The starting design is a 125-residue nanobody against a UBA domain-containing protein from Pentapetalae. All three CDR loops and part of the framework rest on a largely helical surface of the target. Every structure and change in binding described here is computed, not measured.

Target: MNMFGGLGAGSLSVPNQPNVPPEELYATQLSQLREMGFYDPEENIRALRATSGNVHAAVERLLGNPGQ

Starting nanobody: QVQLVESGGGLVQAGGSLRLSCAASGSTSGIFMMGWYRQAPGKQRELVAAIFPGDVTSYADSVKGRFTISRGNAKNTVYLQMNSLSVEDTAVYYCAAAKPRSDGGRRPGGYDVYWGQGTQVTVSS

This is the structural model for those sequences.
Amino acid sequence: MNMFGGLGAGSLSVPNQPNVPPEELYATQLSQLREMGFYDPEENIRALRATSGNVHAAVERLLGNPGQ
Amino acid sequence: QVQLVESGGGLVQAGGSLRLSCAASGSTSGIFMMGWYRQAPGKQRELVAAIFPGDVTSYADSVKGRFTISRGNAKNTVYLQMNSLSVEDTAVYYCAAAKPRSDGGRRPGGYDVYWGQGTQVTVSS
């Protein structure tokens, strides 16, 4: 995806918004999640995006807690 | 139906240690994760530590280096060794087990999580 809008994204403009597919960006974390038994790549990517690549937080999110 | 029985909670002074135990019974086929959550008064329940097949482990940053999850000799038994405890660790600790929901686990929330009744850990300063 190359449609990122400009470098004017604020005074703390950090050029670390990669144009890398999520499967490459989170490759290590996706491998860890698969090793743990989380086999749905779309859900894994969604959880890693929501937790900025934090695997433990992604695990918590993937298990869901709809009853609490 | 999975039943979880915890033990090992109690009152301990700051800097001290406790070891929690949990055994799972019932329909345990398909469990791929066992772990510990905790809930302090007025706070959301949080995953503290988890163990997966091949003894792959995961820890919350707040406990990393102080807490260790491990398996017991019995297949469906886990322990949480809690060292260097502080008052911020005071909570009800729940053993949990997860397995894929019977519909294949392909949707968000596609896992069933089973909970124990909880054991109180109180750290006094």

Numbering is sequential along each chain, without an antibody scheme. The binder's Phe32 and Met33 (CDR1), Phe52 and Val56 (CDR2), and Tyr111 and Val113 (CDR3) gather around a hydrophobic patch formed by the target's Met36, Phe38, Val59, Leu62 and Leu63. Beside it, target His56 hydrogen-bonds with binder Ser58 and the backbone of Leu47, Tyr59 and Ala60.

## Arginine at 54

What does G54R do in CDR2? The modelled interface improves, and this mutant becomes the running best. Glycine has no steady target contact, while arginine just reaches target Glu35. Attraction between their opposite charges may explain the gain.

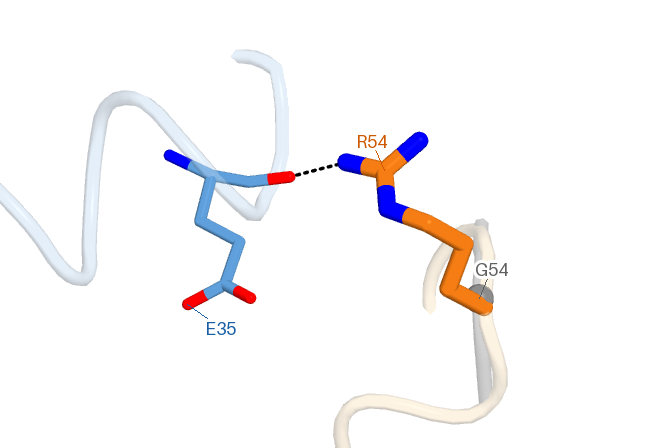
G54R beside target Glu35, with the old residue in gray, the new in orange and the target in blue. Throughout, dashed lines are the polar contacts of just the one model drawn; the text goes by what most predictions agree on, which may be fewer bonds.

## Glycine at 52, methionine at 58

How does the binder fare with F52G and S58M? It is expected to be a much weaker binder. Phe52 lies against target Met36, Phe38 and Val59, whereas glycine only grazes Met36. Met58 trades serine's hydrogen bond for packing against target Met36, Val55, His56 and Val59. The pose shifts, and binder Tyr59 and Ala60 lose their bonds to His56. The missing ring is a plausible cause, though the two mutations are not separated.

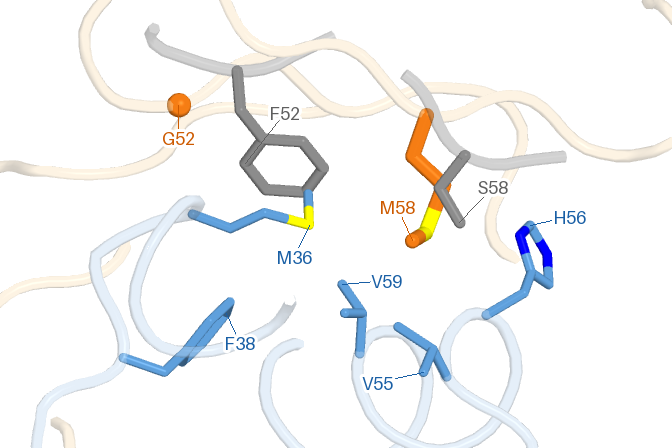
F52G and S58M with target Met36, Phe38, Val55, His56 and Val59.

## Glycine at 54, phenylalanine at 111

What if R54G is paired with Y111F? The modelled interface deteriorates sharply. The light contact with target Glu35 disappears and the binder docks differently, its residue 111 leaving target Phe38, Leu62 and Leu63 for Gln32, Met36, Val55 and His56. Since R54G merely restores the starting residue, Y111F probably contributes to the new pose.

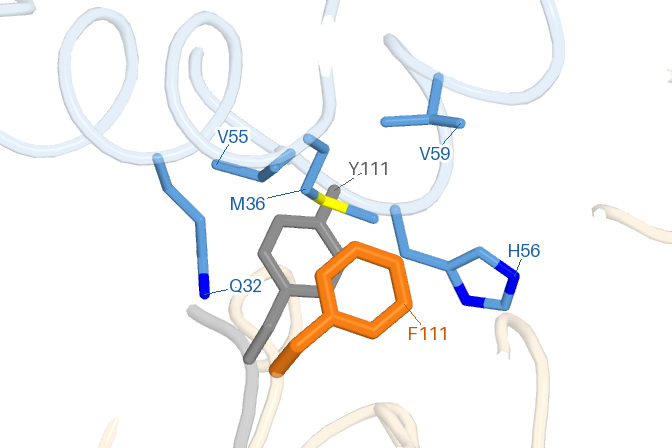
Y111F with target Gln32, Met36, Val55, His56 and Val59, the old binder laid onto the new pose.

## Valine at 111

What comes of Y111V in CDR3? Predicted affinity is about the same, so the G54R design remains the running best. Valine still meets target Leu63 but gives up tyrosine's contacts with Phe38 and Leu62, suggesting that those add little here.

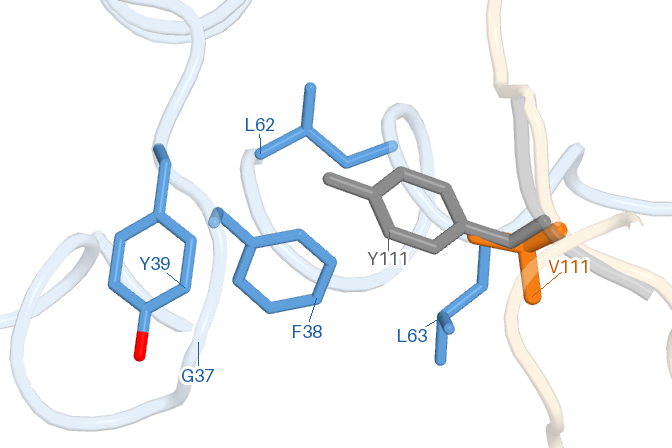
Y111V with target Gly37, Phe38, Tyr39, Leu62 and Leu63.

## Isoleucine at 52

How does F52I affect the design? It is expected to reduce affinity greatly. Phenylalanine spans target Met36, Phe38 and Val59, but the mutant cannot be placed reliably, so its contacts are unknown. Hydrophobicity alone seems insufficient: a shorter, branched side chain may not cover what the flat ring does.

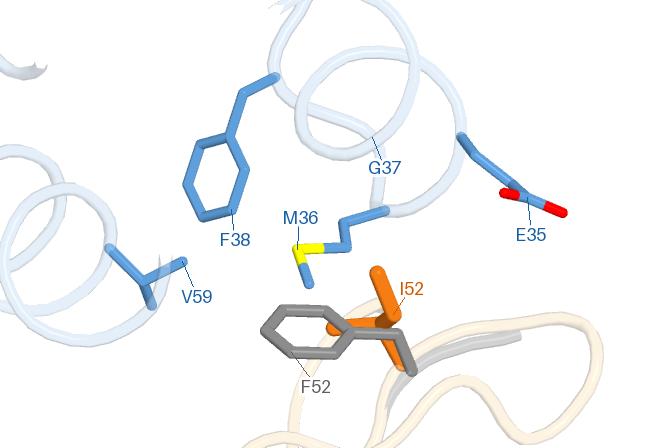
F52I laid onto the earlier pose, with target Glu35, Met36, Gly37, Phe38 and Val59.

## Threonine at 58, serine at 111

What do S58T and Y111S do together? The modelled interface holds level, and neither is kept. Thr58 preserves the hydrogen bond to target His56 and adds packing against Met36. Ser111 loses target Phe38 and Leu62 but stays against Leu63, forming a backbone-to-backbone hydrogen bond with it. Gains and losses may cancel.

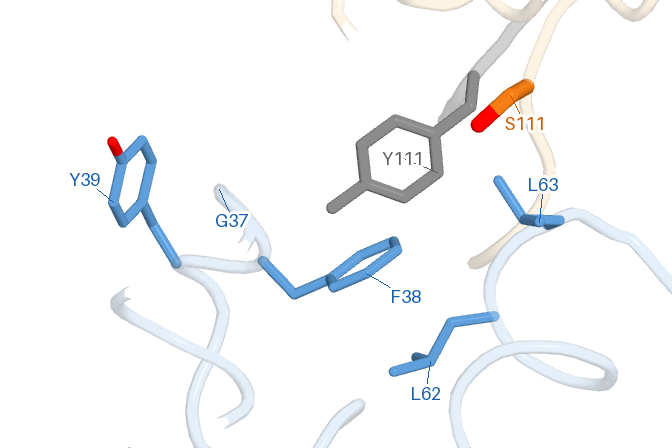
Y111S with target Gly37, Phe38, Tyr39, Leu62 and Leu63.

## Glycine at 98, arginine at 108

What follows from A98G and P108R in CDR3? Expected affinity hardly moves, and the running best stands. In that design, Ala98 only brushes target Leu63, and Pro108 only brushes target Asp40. Neither replacement makes a steady contact, so little appears to be lost or gained.

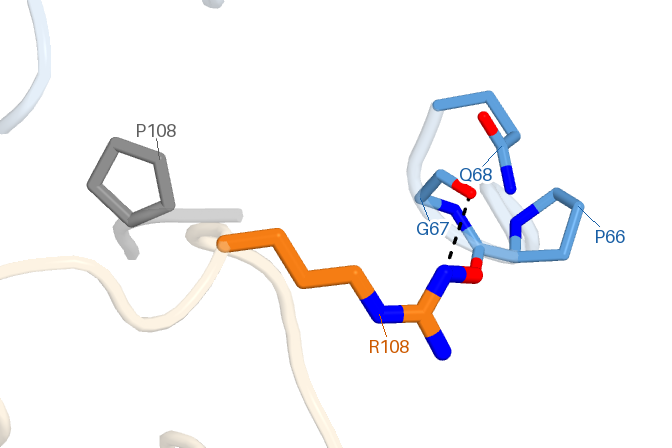
P108R with target Pro66, Gly67 and Gln68.

## Proline at 32, leucine at 52

How does a mutant with F32P and F52L perform? A far weaker binder is expected. In the running best, Phe32 covers target Gly37 and Phe38, and Phe52 covers Met36, Phe38 and Val59. The mutant has no dependable pose. Removing two rings from around Phe38 could explain this, and proline may also distort CDR1.

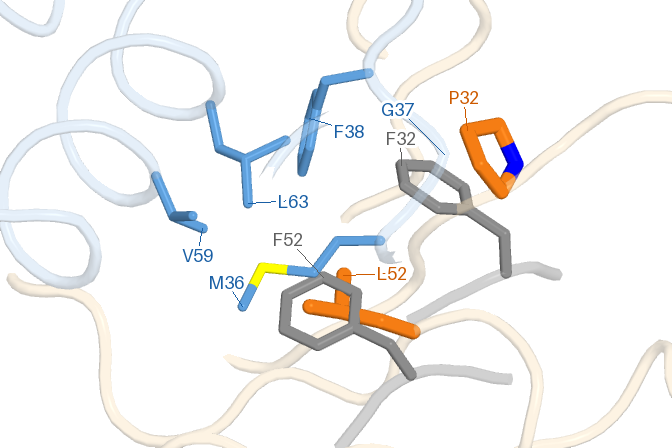
F32P and F52L with target Met36, Gly37, Phe38, Val59 and Leu63.

## Glutamine at 54, serine at 57

What is the effect of R54Q with T57S? The pair is expected to reduce affinity. Arg54 lightly touches target Glu35, as Thr57 does target Met36; both contacts vanish and the pose shifts. This fits a useful positive charge at 54, although T57S may share responsibility.

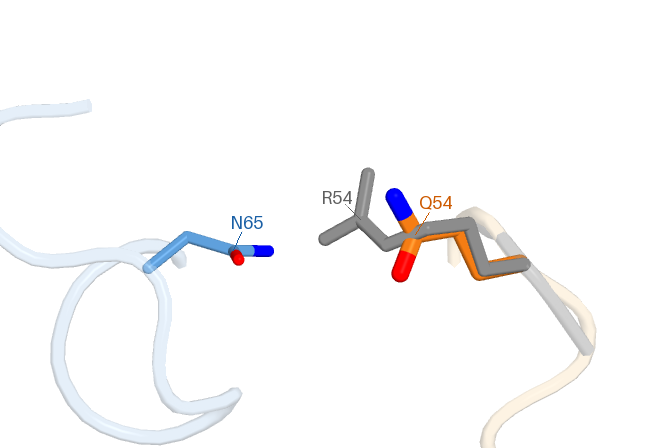
R54Q with target Asn65, the old binder laid onto the new pose.

## Serine at 59

Does Y59S alter predicted binding? Not appreciably, and the mutation is left behind. Binder residue 59 bonds to target His56 through its backbone, which serine supplies just as tyrosine does.

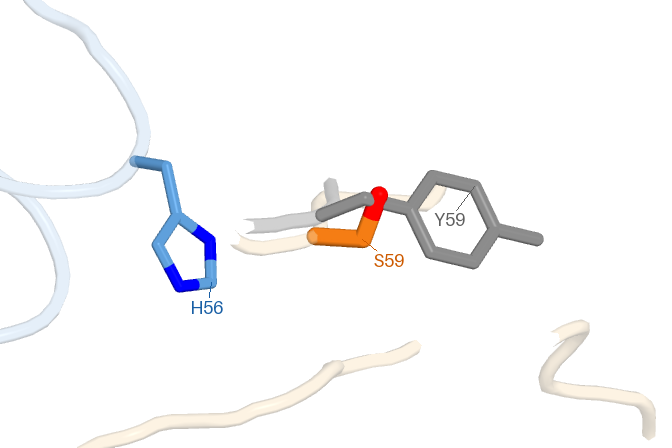
Y59S with target His56.

## Glutamate at 59

What about a negative charge there, with Y59E? The modelled interface is again about as good, and Tyr59 stays. The backbone bond to target His56 persists, and binder Ala60 gains packing against that histidine without evident benefit. The side chain at 59 seems to matter little.

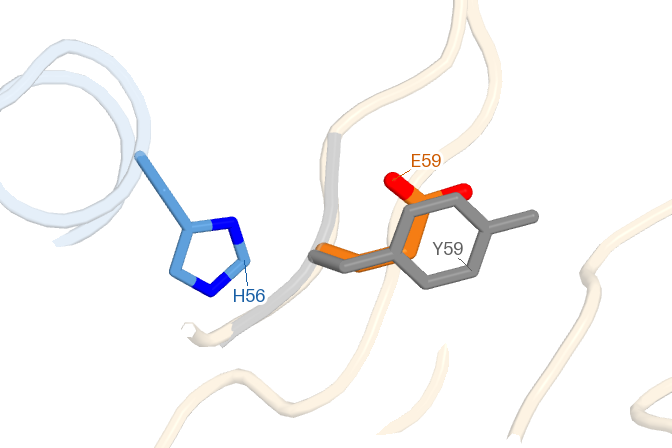
Y59E with target His56.

## Threonine at 58, tryptophan at 111

What happens when S58T accompanies Y111W? The pair is expected to enhance affinity, and both join G54R in the running best. Thr58 keeps the bond to target His56 and, with its extra methyl group, packs against Met36. Trp111 retains packing against target Phe38 and Leu63 and hydrogen-bonds to the Leu62 backbone, as an indole NH is suited to do.

Elsewhere, binder Tyr37 meets target Gly67, binder Ala60 meets His56, and binder Arg106 bonds to the backbone of target Gly37. S58T brings no net gain alongside Y111S, which hints at a role for tryptophan, but neither mutation is tested alone.

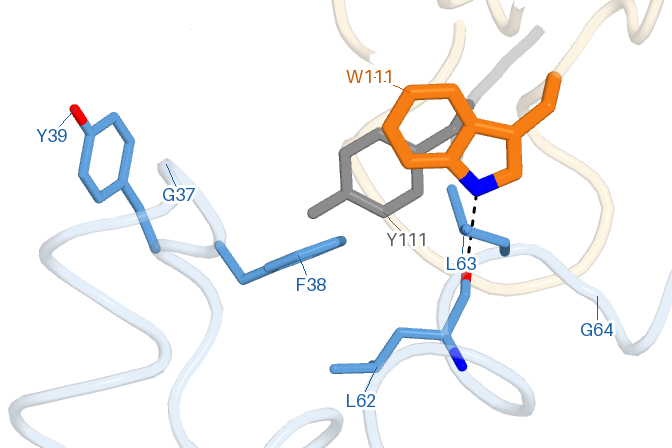
Y111W with target Gly37, Phe38, Tyr39, Leu62, Leu63 and Gly64.

## Alanine at 113

How does the new running best respond to V113A? Its modelled interface deteriorates severely. Val113 rests on target Pro66, while alanine makes no steady contact. Binder Tyr37 and Arg45 also lose target Gly67, and binder Gln44 loses its hydrogen bond to Gln68. Valine may help hold the target's C-terminal tail against the framework.

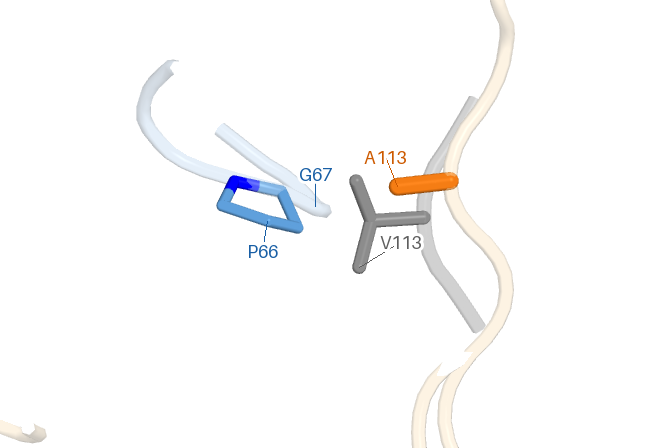
V113A with target Pro66 and Gly67.

## Isoleucine at 56, leucine at 111

Where do V56I and W111L lead? This mutant is expected to be a weaker binder. Ile56 touches target Glu35 and Met36 as valine does. Leu111 keeps target Leu63 but loses Phe38 and the bond to Leu62, and the same framework contacts with Gly67 and Gln68 fall away. The contacts point toward W111L without isolating it.

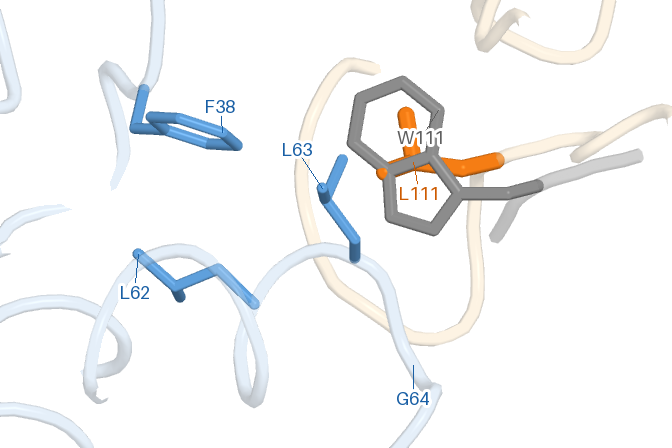
W111L with target Phe38, Leu62, Leu63 and Gly64.

## Tyrosine at 32

What does adding a hydroxyl through F32Y do? A large reduction in affinity is expected. The binder adopts another pose, in which its residue 32 leaves target Gly37 and Phe38 for His56, Val59 and Glu60, hydrogen-bonding to the last. The original site may accommodate a polar group poorly, and a new hydrogen bond need not mean a better interface.

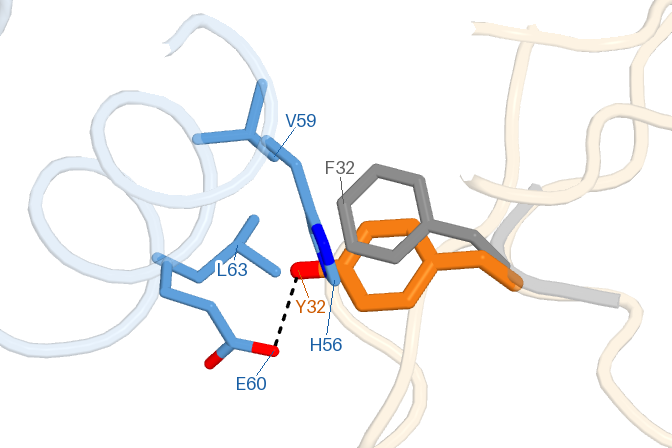
F32Y with target His56, Val59, Glu60 and Leu63, the old binder laid onto the new pose.

## Methionine at 56

How does V56M compare with the running best? Predicted affinity is essentially unchanged, so valine stays. Both side chains lie against target Glu35 and Met36, and methionine's extra length finds no new steady partner.

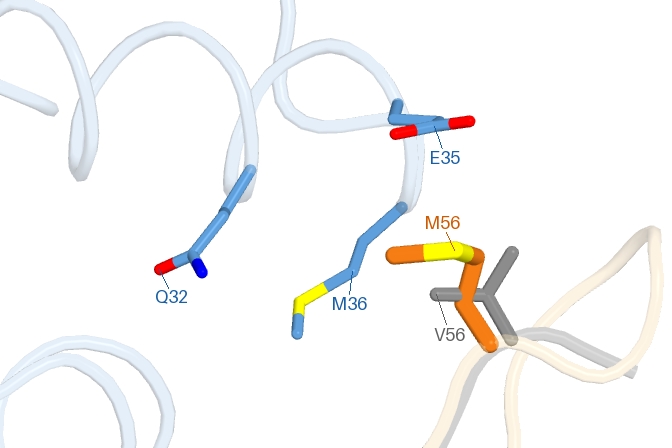
V56M with target Gln32, Glu35 and Met36.

## Asparagine at 107, alanine at 113

What results from combining R107N with V113A? The mutant is expected to bind far more weakly. Asn107 loses arginine's contact with target Glu43, which binder Pro108 picks up. Ala113 again loses target Pro66, along with framework contacts to Gly67 and Gln68. V113A alone causes a large predicted loss, so the effect of R107N is unclear.

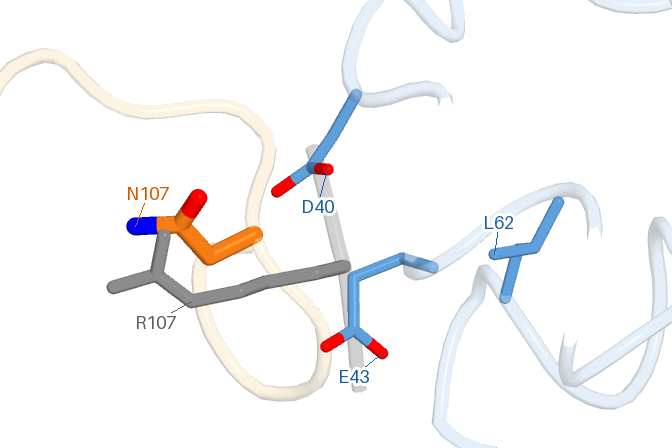
R107N with target Asp40, Glu43 and Leu62.

## Valine at 108

What does P108V do in CDR3? The modelled interface deteriorates. In the running best, Pro108 now sits against target Leu62. Valine has no steady contact, and framework contacts with target Gly67 and Gln68 are lost. Proline may support this particular loop arrangement, since replacing it alongside A98G is neutral in the earlier design, where it only grazes the target.

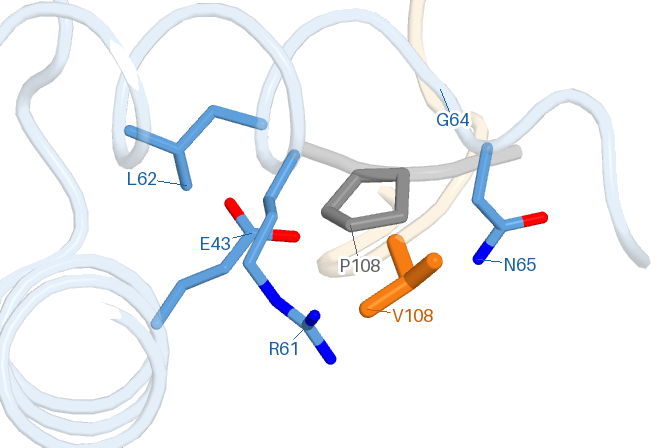
P108V with target Glu43, Arg61, Leu62, Gly64 and Asn65.

## The resulting design

The best design overall carries G54R, S58T and Y111W. It is expected to be a much stronger binder than the starting nanobody. Its interface is predicted with confidence and includes a hydrogen bond from Arg54 to the backbone of target Glu35.

Final nanobody: QVQLVESGGGLVQAGGSLRLSCAASGSTSGIFMMGWYRQAPGKQRELVAAIFPRDVTTYADSVKGRFTISRGNAKNTVYLQMNSLSVEDTAVYYCAAAKPRSDGGRRPGGWDVYWGQGTQVTVSS

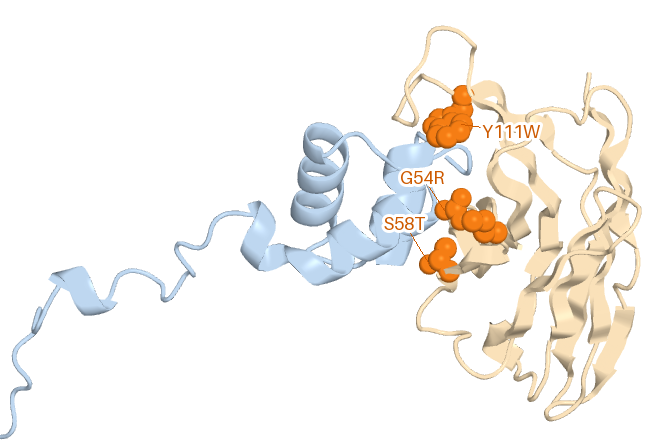
The final complex, with the target pale blue, the binder pale orange and the side chains changed by G54R, S58T and Y111W as orange spheres.

What does this target want from a binder? The predictions favor phenylalanine at binder positions 32 and 52, over the patch around target Met36 and Phe38, and valine at 113 against target Pro66, with the framework holding the tail beyond. They also favor arginine at 54 near target Glu35, and the pairing of Thr58 with Trp111, each combining packing with a hydrogen bond. With that pair present, proline is preferred to valine at 108.

There is room to vary binder position 59, which bonds through its backbone, and position 56 accepts methionine as well as valine. The predictions argue against removing the ring at 52, adding a hydroxyl at 32, shrinking 113, or making CDR3 changes that loosen the framework's hold on the target's tail.